# A nanobody against an Enterococcus N-acetyltransferase domain-containing protein

The target is an N-acetyltransferase domain-containing protein from Enterococcus.

Target sequence: MVAIHISTPYSKEFFEAINLRKQLLDRKINYRKERRYVTLVAIHDNTMIGTASIQLFTPSVGRIKEIAVLPEFAEKDVESKLIHFAEKYLTNRSKSKSILFGKKLKNLSNTA

Starting nanobody, numbered sequentially along the chain: EVQLVESGGGLVQAGGSLRLSCVASGIIVEDHALAWYRQPPGNERDWVATIFEDTINYADSVKGRFTVSRDNAKNTLYLQMNSLEPEDTATYYCWDFQNQIWGQGTLVTVSS

This is the structural model for those sequences.
């Protein structure tokens, strides 16, 4: 069972999520910048297997970014679960229609 | 070139206090996400606490008894351990999340 939740800024889980992104996507770490985002974690059997960040522009508009999933879990729909969680998060905040950008970052590398 | 060197471990009676140090070189402790972990004999390393900027988080098992602090002038991270219990017996390690390195560890033994 894959569970998704929001990590507390600057918690152990937060730092582990950002480090996982560096490991999997070869991104530079900037914990101060990431604090301003909503950091999502995907957990399977008490192990972090994926992460993403939500950049909020308004209560109802955001961008999901830096989706990273362990290769062993790539076919478990973890990316889709992260995106779905982000969409629900925005909808719950606004109590209305919401807009989430950035949902196809991985697929865009193959379509261009 | 990055090194973390723990010290201050030893034998202490239950109820006692001990302060551990982690001297860093190759980084500026103020700019890094640092943690204390501990490894009880025959067990896995357990997270104890993290510090980044002004935010400190503790494991529930040590909350209220352990305090993390930094001395930026000495480039040193501290762990003040009070009200020590036999289950606090472990090798204590400093960890740098950015570089993902451990120190050598310092042994704390709490006698009943």

Every structure described here is a computed model, and every binding outcome is a prediction rather than a measurement.

## CDR2 and the target's aromatic residues

Step 1 makes the mutation F52->N in the binder's CDR2, where the phenylalanine rests against target Y10, F15, Y31 and R32. The variant ranks worse than the starting design, which remains the current lead. Its position on the target is too uncertain to assign new contacts. A small polar amide probably cannot replace a broad ring among these aromatic side chains.

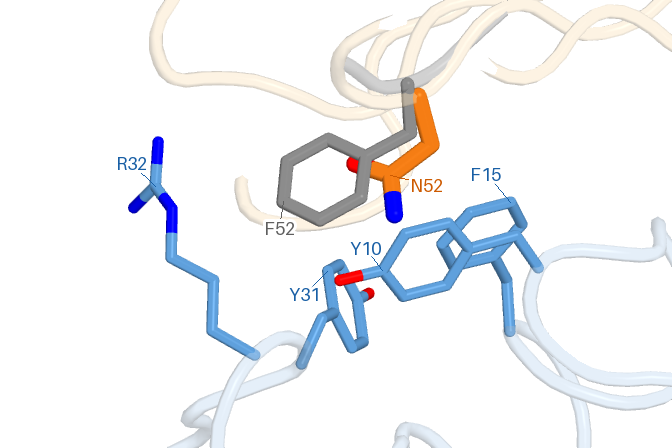
F52->N overlaid on the starting pose beside target Y10, F15, Y31 and R32, with the old side chain gray, the new one orange and target residues blue. Only one of the repeated predictions is pictured each time, with dashes for its possible hydrogen bonds; the description keeps to bonds found in a majority of the models.

Step 2 tries F52->E, replacing the same ring next to target R32 and the aromatic residues with an acid. The predicted effect is negative, and the model settles on no reliable arrangement. Glutamate could in principle pair with R32, but losing the ring and putting a charge in largely nonpolar surroundings likely costs more.

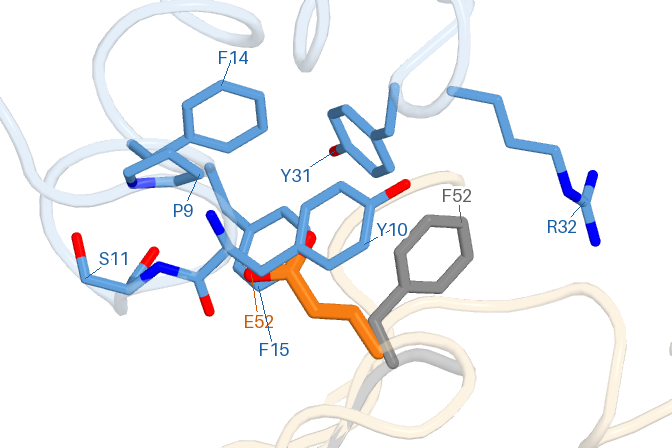
F52->E overlaid on the starting pose, with nearby target residues including Y10, F15, Y31 and R32.

Step 3 combines T55->I in CDR2 with Q98->E in CDR3. The binder's threonine lies against target Y10, and its glutamine against target Y31. This pair is predicted to bind more weakly than the current lead. The new contacts cannot be read with confidence, and this step alone cannot separate the loss of a hydroxyl at 55 from the added charge at 98.

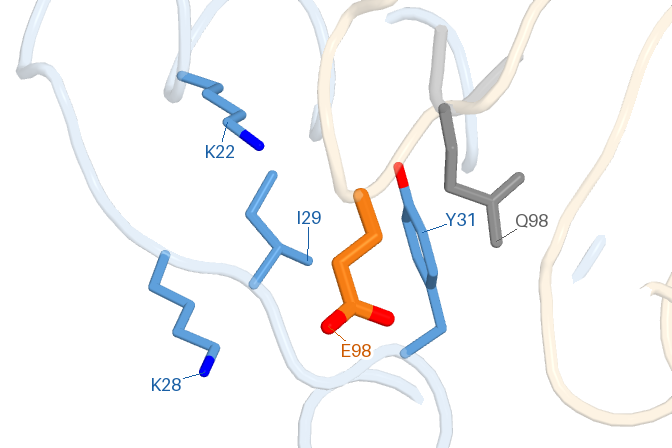
Q98->E with target K22, K28, I29 and Y31.

## The CDR1 margin and the CDR2 contacts

Step 4 introduces E30->L in CDR1, at a binder glutamate that has no consistent contact with the target. The ranking is essentially unchanged, so the starting design stays in place. Although the variant's placement is uncertain, a neutral result fits a position at the margin of the interface, where leucine may have nothing to cover.

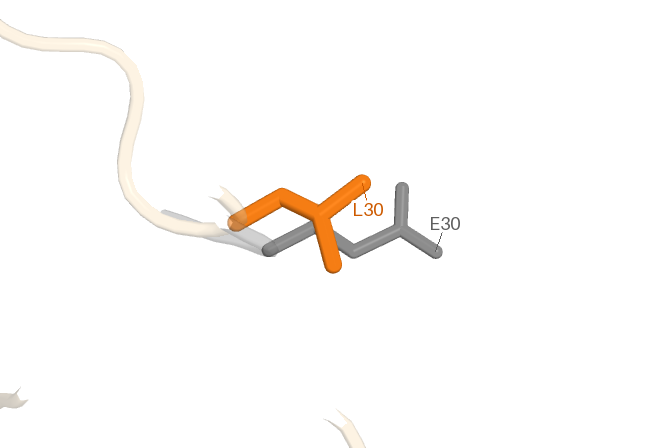
E30->L, with no target residue close enough to be drawn.

Step 5 makes F52->Y, adding a hydroxyl to the binder ring that touches target Y10, F15, Y31 and R32. The design ranks worse, and no dependable binding geometry emerges. Aromatic character alone is evidently not enough. The hydroxyl may crowd the site or lack a hydrogen-bond partner, which would make phenylalanine the better match in both shape and polarity.

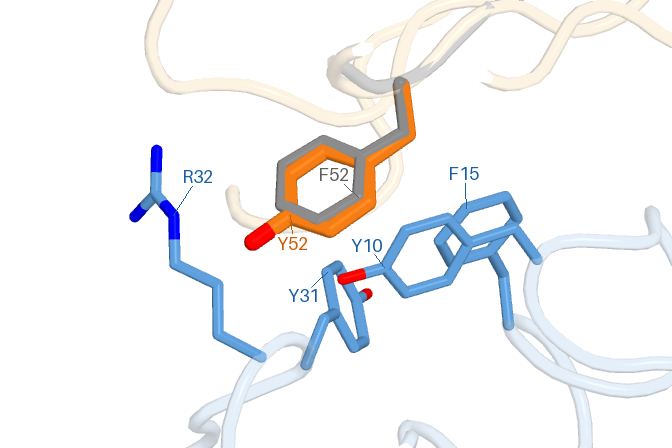
F52->Y overlaid on the starting pose among target Y10, F15, Y31 and R32.

Step 6 pairs E53->V with N57->L in CDR2. Binder E53 lies along target Y10 and R32, hydrogen bonding to the first and forming a salt bridge with the second, while binder N57 hydrogen bonds to the backbone of Y10. Together the mutations have a negative predicted effect. The resulting pose is unclear, but neither hydrocarbon side chain can make these polar bonds. Either loss, or both, could be responsible.

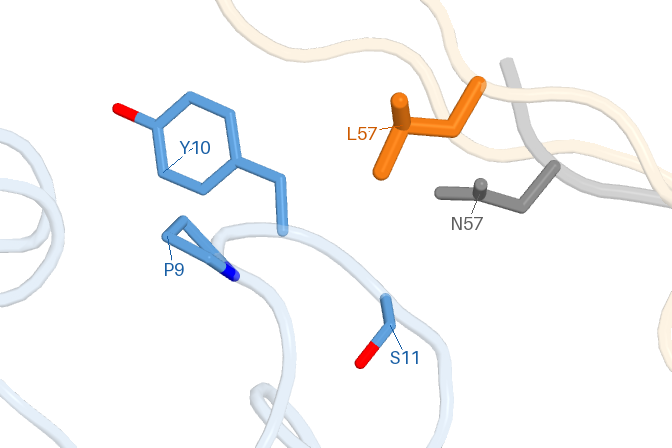
N57->L beside target P9, Y10 and S11.

Step 7 is E53->Q, at the binder acid that engages target Y10 and R32. Binding is predicted to be weaker than for the current lead, and the model offers no trustworthy contacts. Glutamine keeps roughly the size of glutamate and can still hydrogen bond, so the result points to the negative charge, and its pairing with R32, as the useful feature.

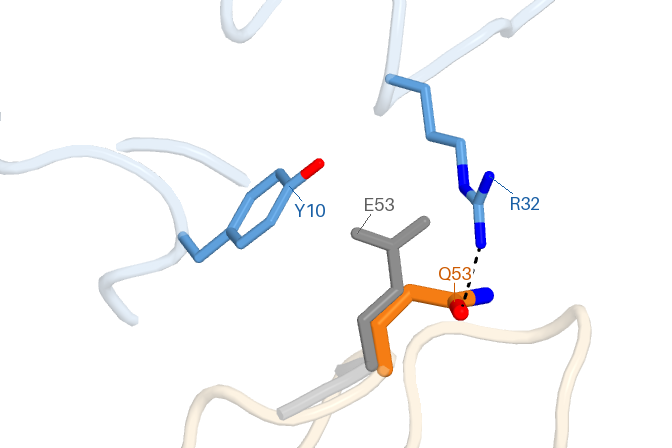
E53->Q with target Y10 and R32.

## The contacts at target Y31 and R32

Step 8 makes Q98->N, shortening the binder's CDR3 side chain that sits against target Y31. The variant ranks far better and becomes the current lead. N98 still touches Y31, and no new partner accounts for so large a gain. One possibility is that the shorter, less flexible amide fits beside the tyrosine more easily or suits the shape of the loop.

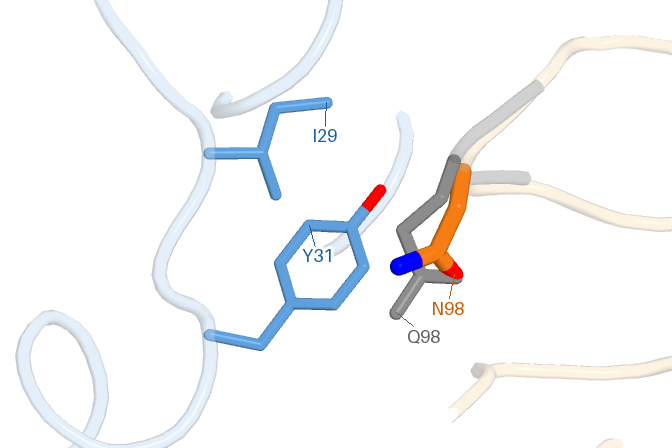
Q98->N beside target I29 and Y31.

Step 9 adds A33->P to this lead. The alanine, in the binder's CDR1, nestles against target F15 and Y31. The predicted effect is strongly negative, and the mutation is dropped. With no well-defined complex to inspect, the likely causes come from proline's chemistry: it adds bulk, restricts the backbone and removes a backbone NH, all at a position close to the target's rings.

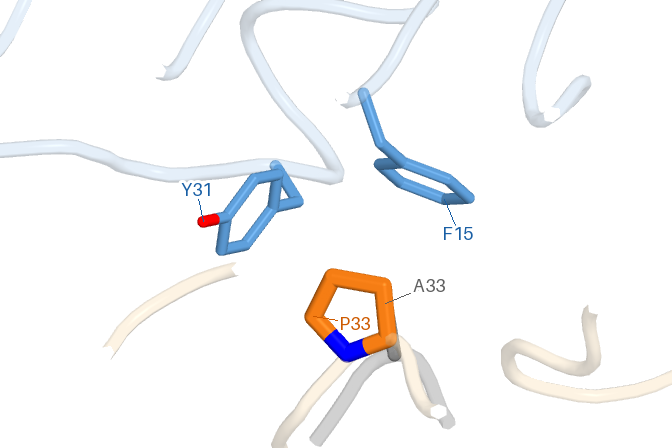
A33->P against target F15 and Y31.

Step 10 tries E53->D, at the binder residue that bridges to target R32 and also touches and hydrogen bonds to Y10. This design is predicted to bind more tightly and takes over as the current lead, carrying N98 with it. D53 keeps the salt bridge to R32 but gives up the contacts with Y10. Read alongside the glutamine result, this suggests that the charge matters more than reaching the tyrosine. The shorter acid may hold the salt bridge with less loss of flexibility.

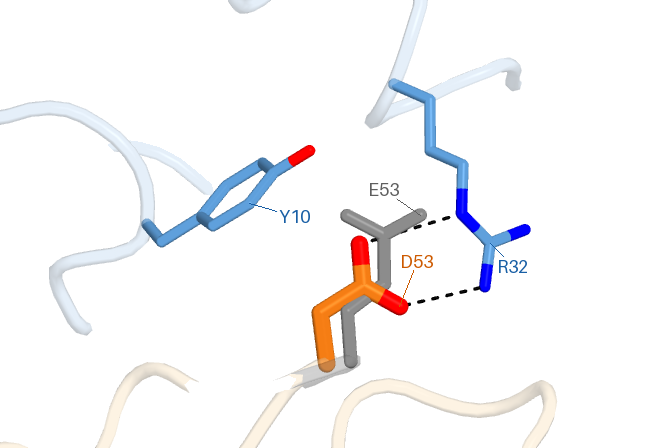
E53->D with target Y10 and R32.

Step 11 combines F52->Y with N57->R. In the current lead, binder F52 contacts target Y10, F15, Y31 and R32, and binder N57 bonds to the Y10 backbone. The combination ranks far worse and cannot be placed reliably on the target. Tyrosine was already unfavorable in the starting design, and arginine may be too long for the backbone bond, but their shares of this loss are unknown.

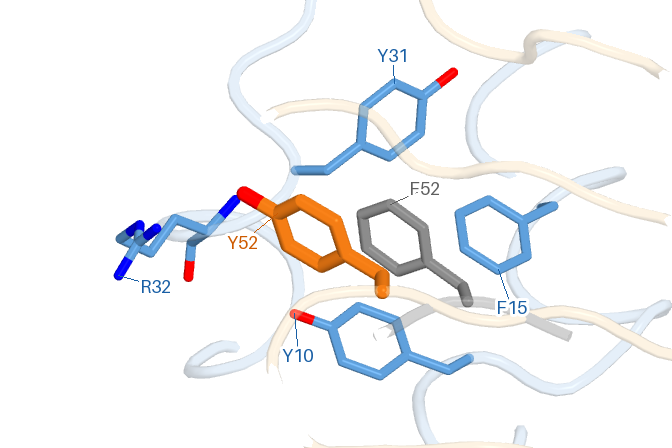
F52->Y among target Y10, F15, Y31 and R32.

Step 12 returns to A33->P, now with D53 present and the binder's alanine still against target F15 and Y31. Much weaker binding is predicted. This time the contacts can be read: P33 touches the same rings, and binder N98 gains hydrogen bonds to target K22 and Y31. The contacts therefore do not explain the drop. Proline may strain the binder's backbone or the local fit, and extra hydrogen bonds elsewhere do not guarantee a better design.

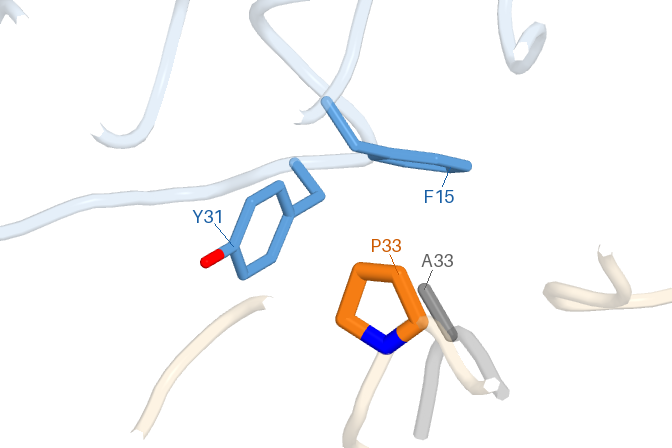
A33->P beside target F15 and Y31.

## The target's Y10 loop

Step 13 changes the binder's hydrogen-bond partner for the target Y10 backbone with N57->Y. The variant ranks far below the current lead, and its binding mode is unresolved. A large ring probably cannot put a polar group where the compact amide holds one. The earlier leucine and arginine variants are consistent with a need for asparagine's geometry, though each carried a second mutation.

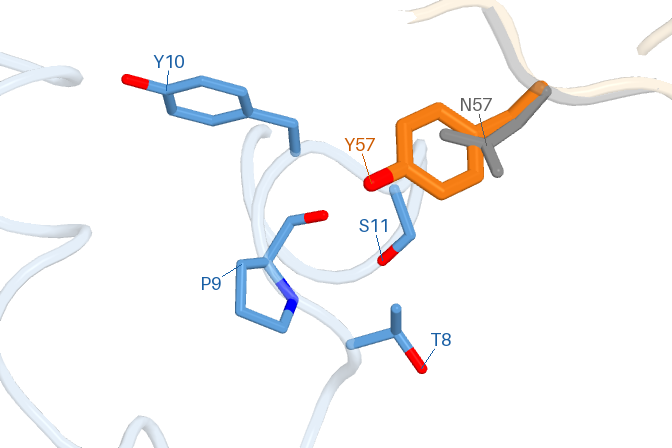
N57->Y overlaid on the lead's pose near target T8, P9, Y10 and S11.

Step 14 tests T55->I on its own, at the binder threonine resting on target Y10. The predicted effect is large and negative. I55 still meets Y10, and binder T50 picks up a contact with target K12, so no lost contact explains the result. Threonine's smaller size or its hydroxyl may help shape CDR2. This mutation could also have contributed to the decline in step 3, which leaves the effect of Q98->E unknown.

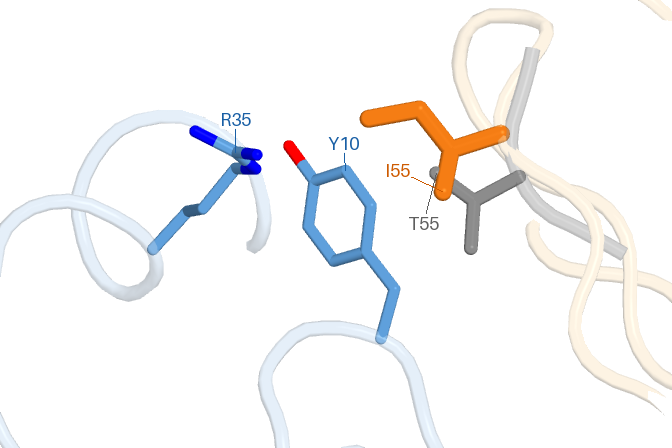
T55->I with target Y10 and R35.

## The CDRs around target F15 and R32

Step 15 makes F97->T in CDR3. In the current lead, this binder phenylalanine lies against target K12, F15 and Y31, with backbone hydrogen bonds to N19 and Y31. The variant is predicted to bind far more weakly, and the model loses any clear placement for it. Threonine cannot cover the same nonpolar surface, and without the ring the loop may no longer be held where those hydrogen bonds can form.

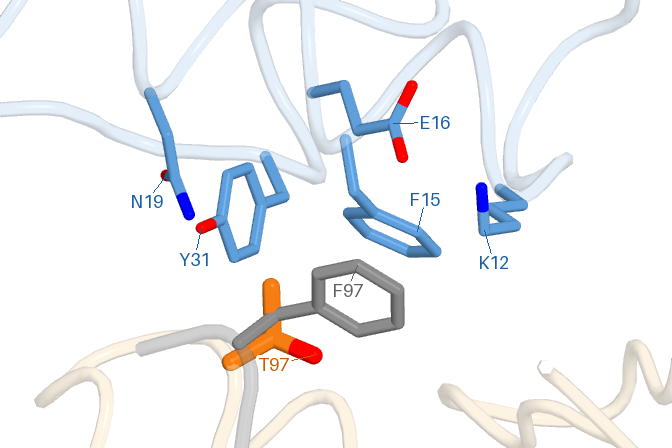
F97->T with target K12, F15, E16, N19 and Y31.

Step 16 brings together I28->N and E30->R in CDR1. Binder I28 has no lasting contact with the target, and E30 only grazes target R32. The pair ranks better, and both mutations enter the current lead. N28 remains out of contact and R30 merely brushes R32, so direct interactions do not account for the gain. An indirect effect on the loop is possible, but neither mutation can be credited separately.

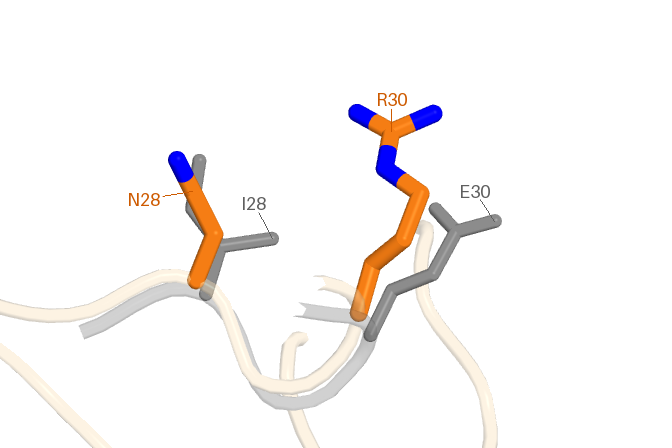
I28->N and E30->R, with no target residue close enough to be drawn.

Step 17 makes T50->S in CDR2, where the binder's threonine now touches target F15. The design ranks far worse, so the current lead is kept. The variant's contacts are uncertain. Serine retains the hydroxyl but lacks the methyl group, suggesting that this small piece of nonpolar surface fills space beside F15 or steadies the binder's own structure.

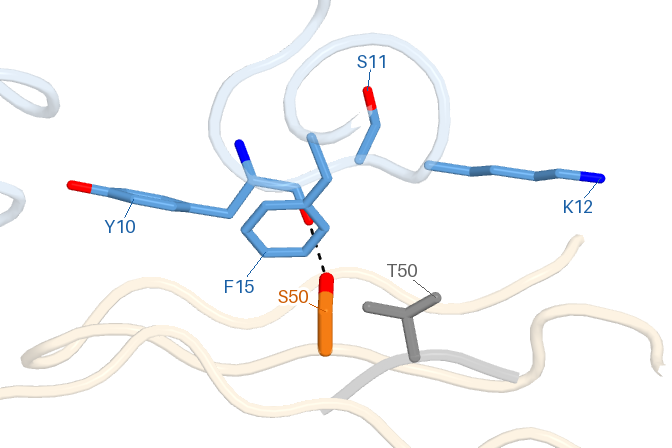
T50->S near target Y10, S11, K12 and F15.

## The interface as a whole

The best design is the lead from step 16, carrying I28->N, E30->R, E53->D and Q98->N. It ranks far better than the starting design, and its modeled interface is moderately confident.

Final sequence: EVQLVESGGGLVQAGGSLRLSCVASGINVRDHALAWYRQPPGNERDWVATIFDDTINYADSVKGRFTVSRDNAKNTLYLQMNSLEPEDTATYYCWDFNNQIWGQGTLVTVSS

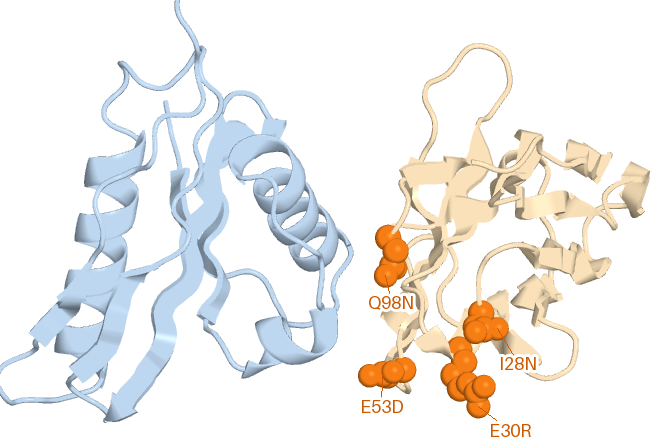
The final complex, with the target pale blue, the binder pale orange and the side chains that differ from the start shown as orange spheres.

The predictions favor close nonpolar contact with the target's helical F15 and Y31 and the nearby loop residue Y10. On the binder, that means phenylalanine at 52 and 97, a small alanine at 33, and threonine at 50 and 55. Asparagine is preferred over glutamine at 98, beside target Y31, and gives a large predicted gain on its own.

Around this core, the predictions favor specific polar partners. Target R32 is best met by an acid at binder position 53, preferably aspartate, and the backbone of target Y10 by the compact amide of binder N57. In the final model, binder D31 also forms a salt bridge with R32, framework W47 rests on target K12, and binder Q100 touches target N19, although no step tests these positions. Binder N28 and R30 are supported only as a pair.

The changes to avoid, by these predictions, are shrinking or adding polarity to the phenylalanines, neutralizing position 53, placing proline at 33, putting bulkier residues at 55 or 57, and removing the methyl group at 50. This target appears sensitive to small differences in side-chain shape, and the favored changes at its contact positions keep the existing chemistry on a shorter side chain.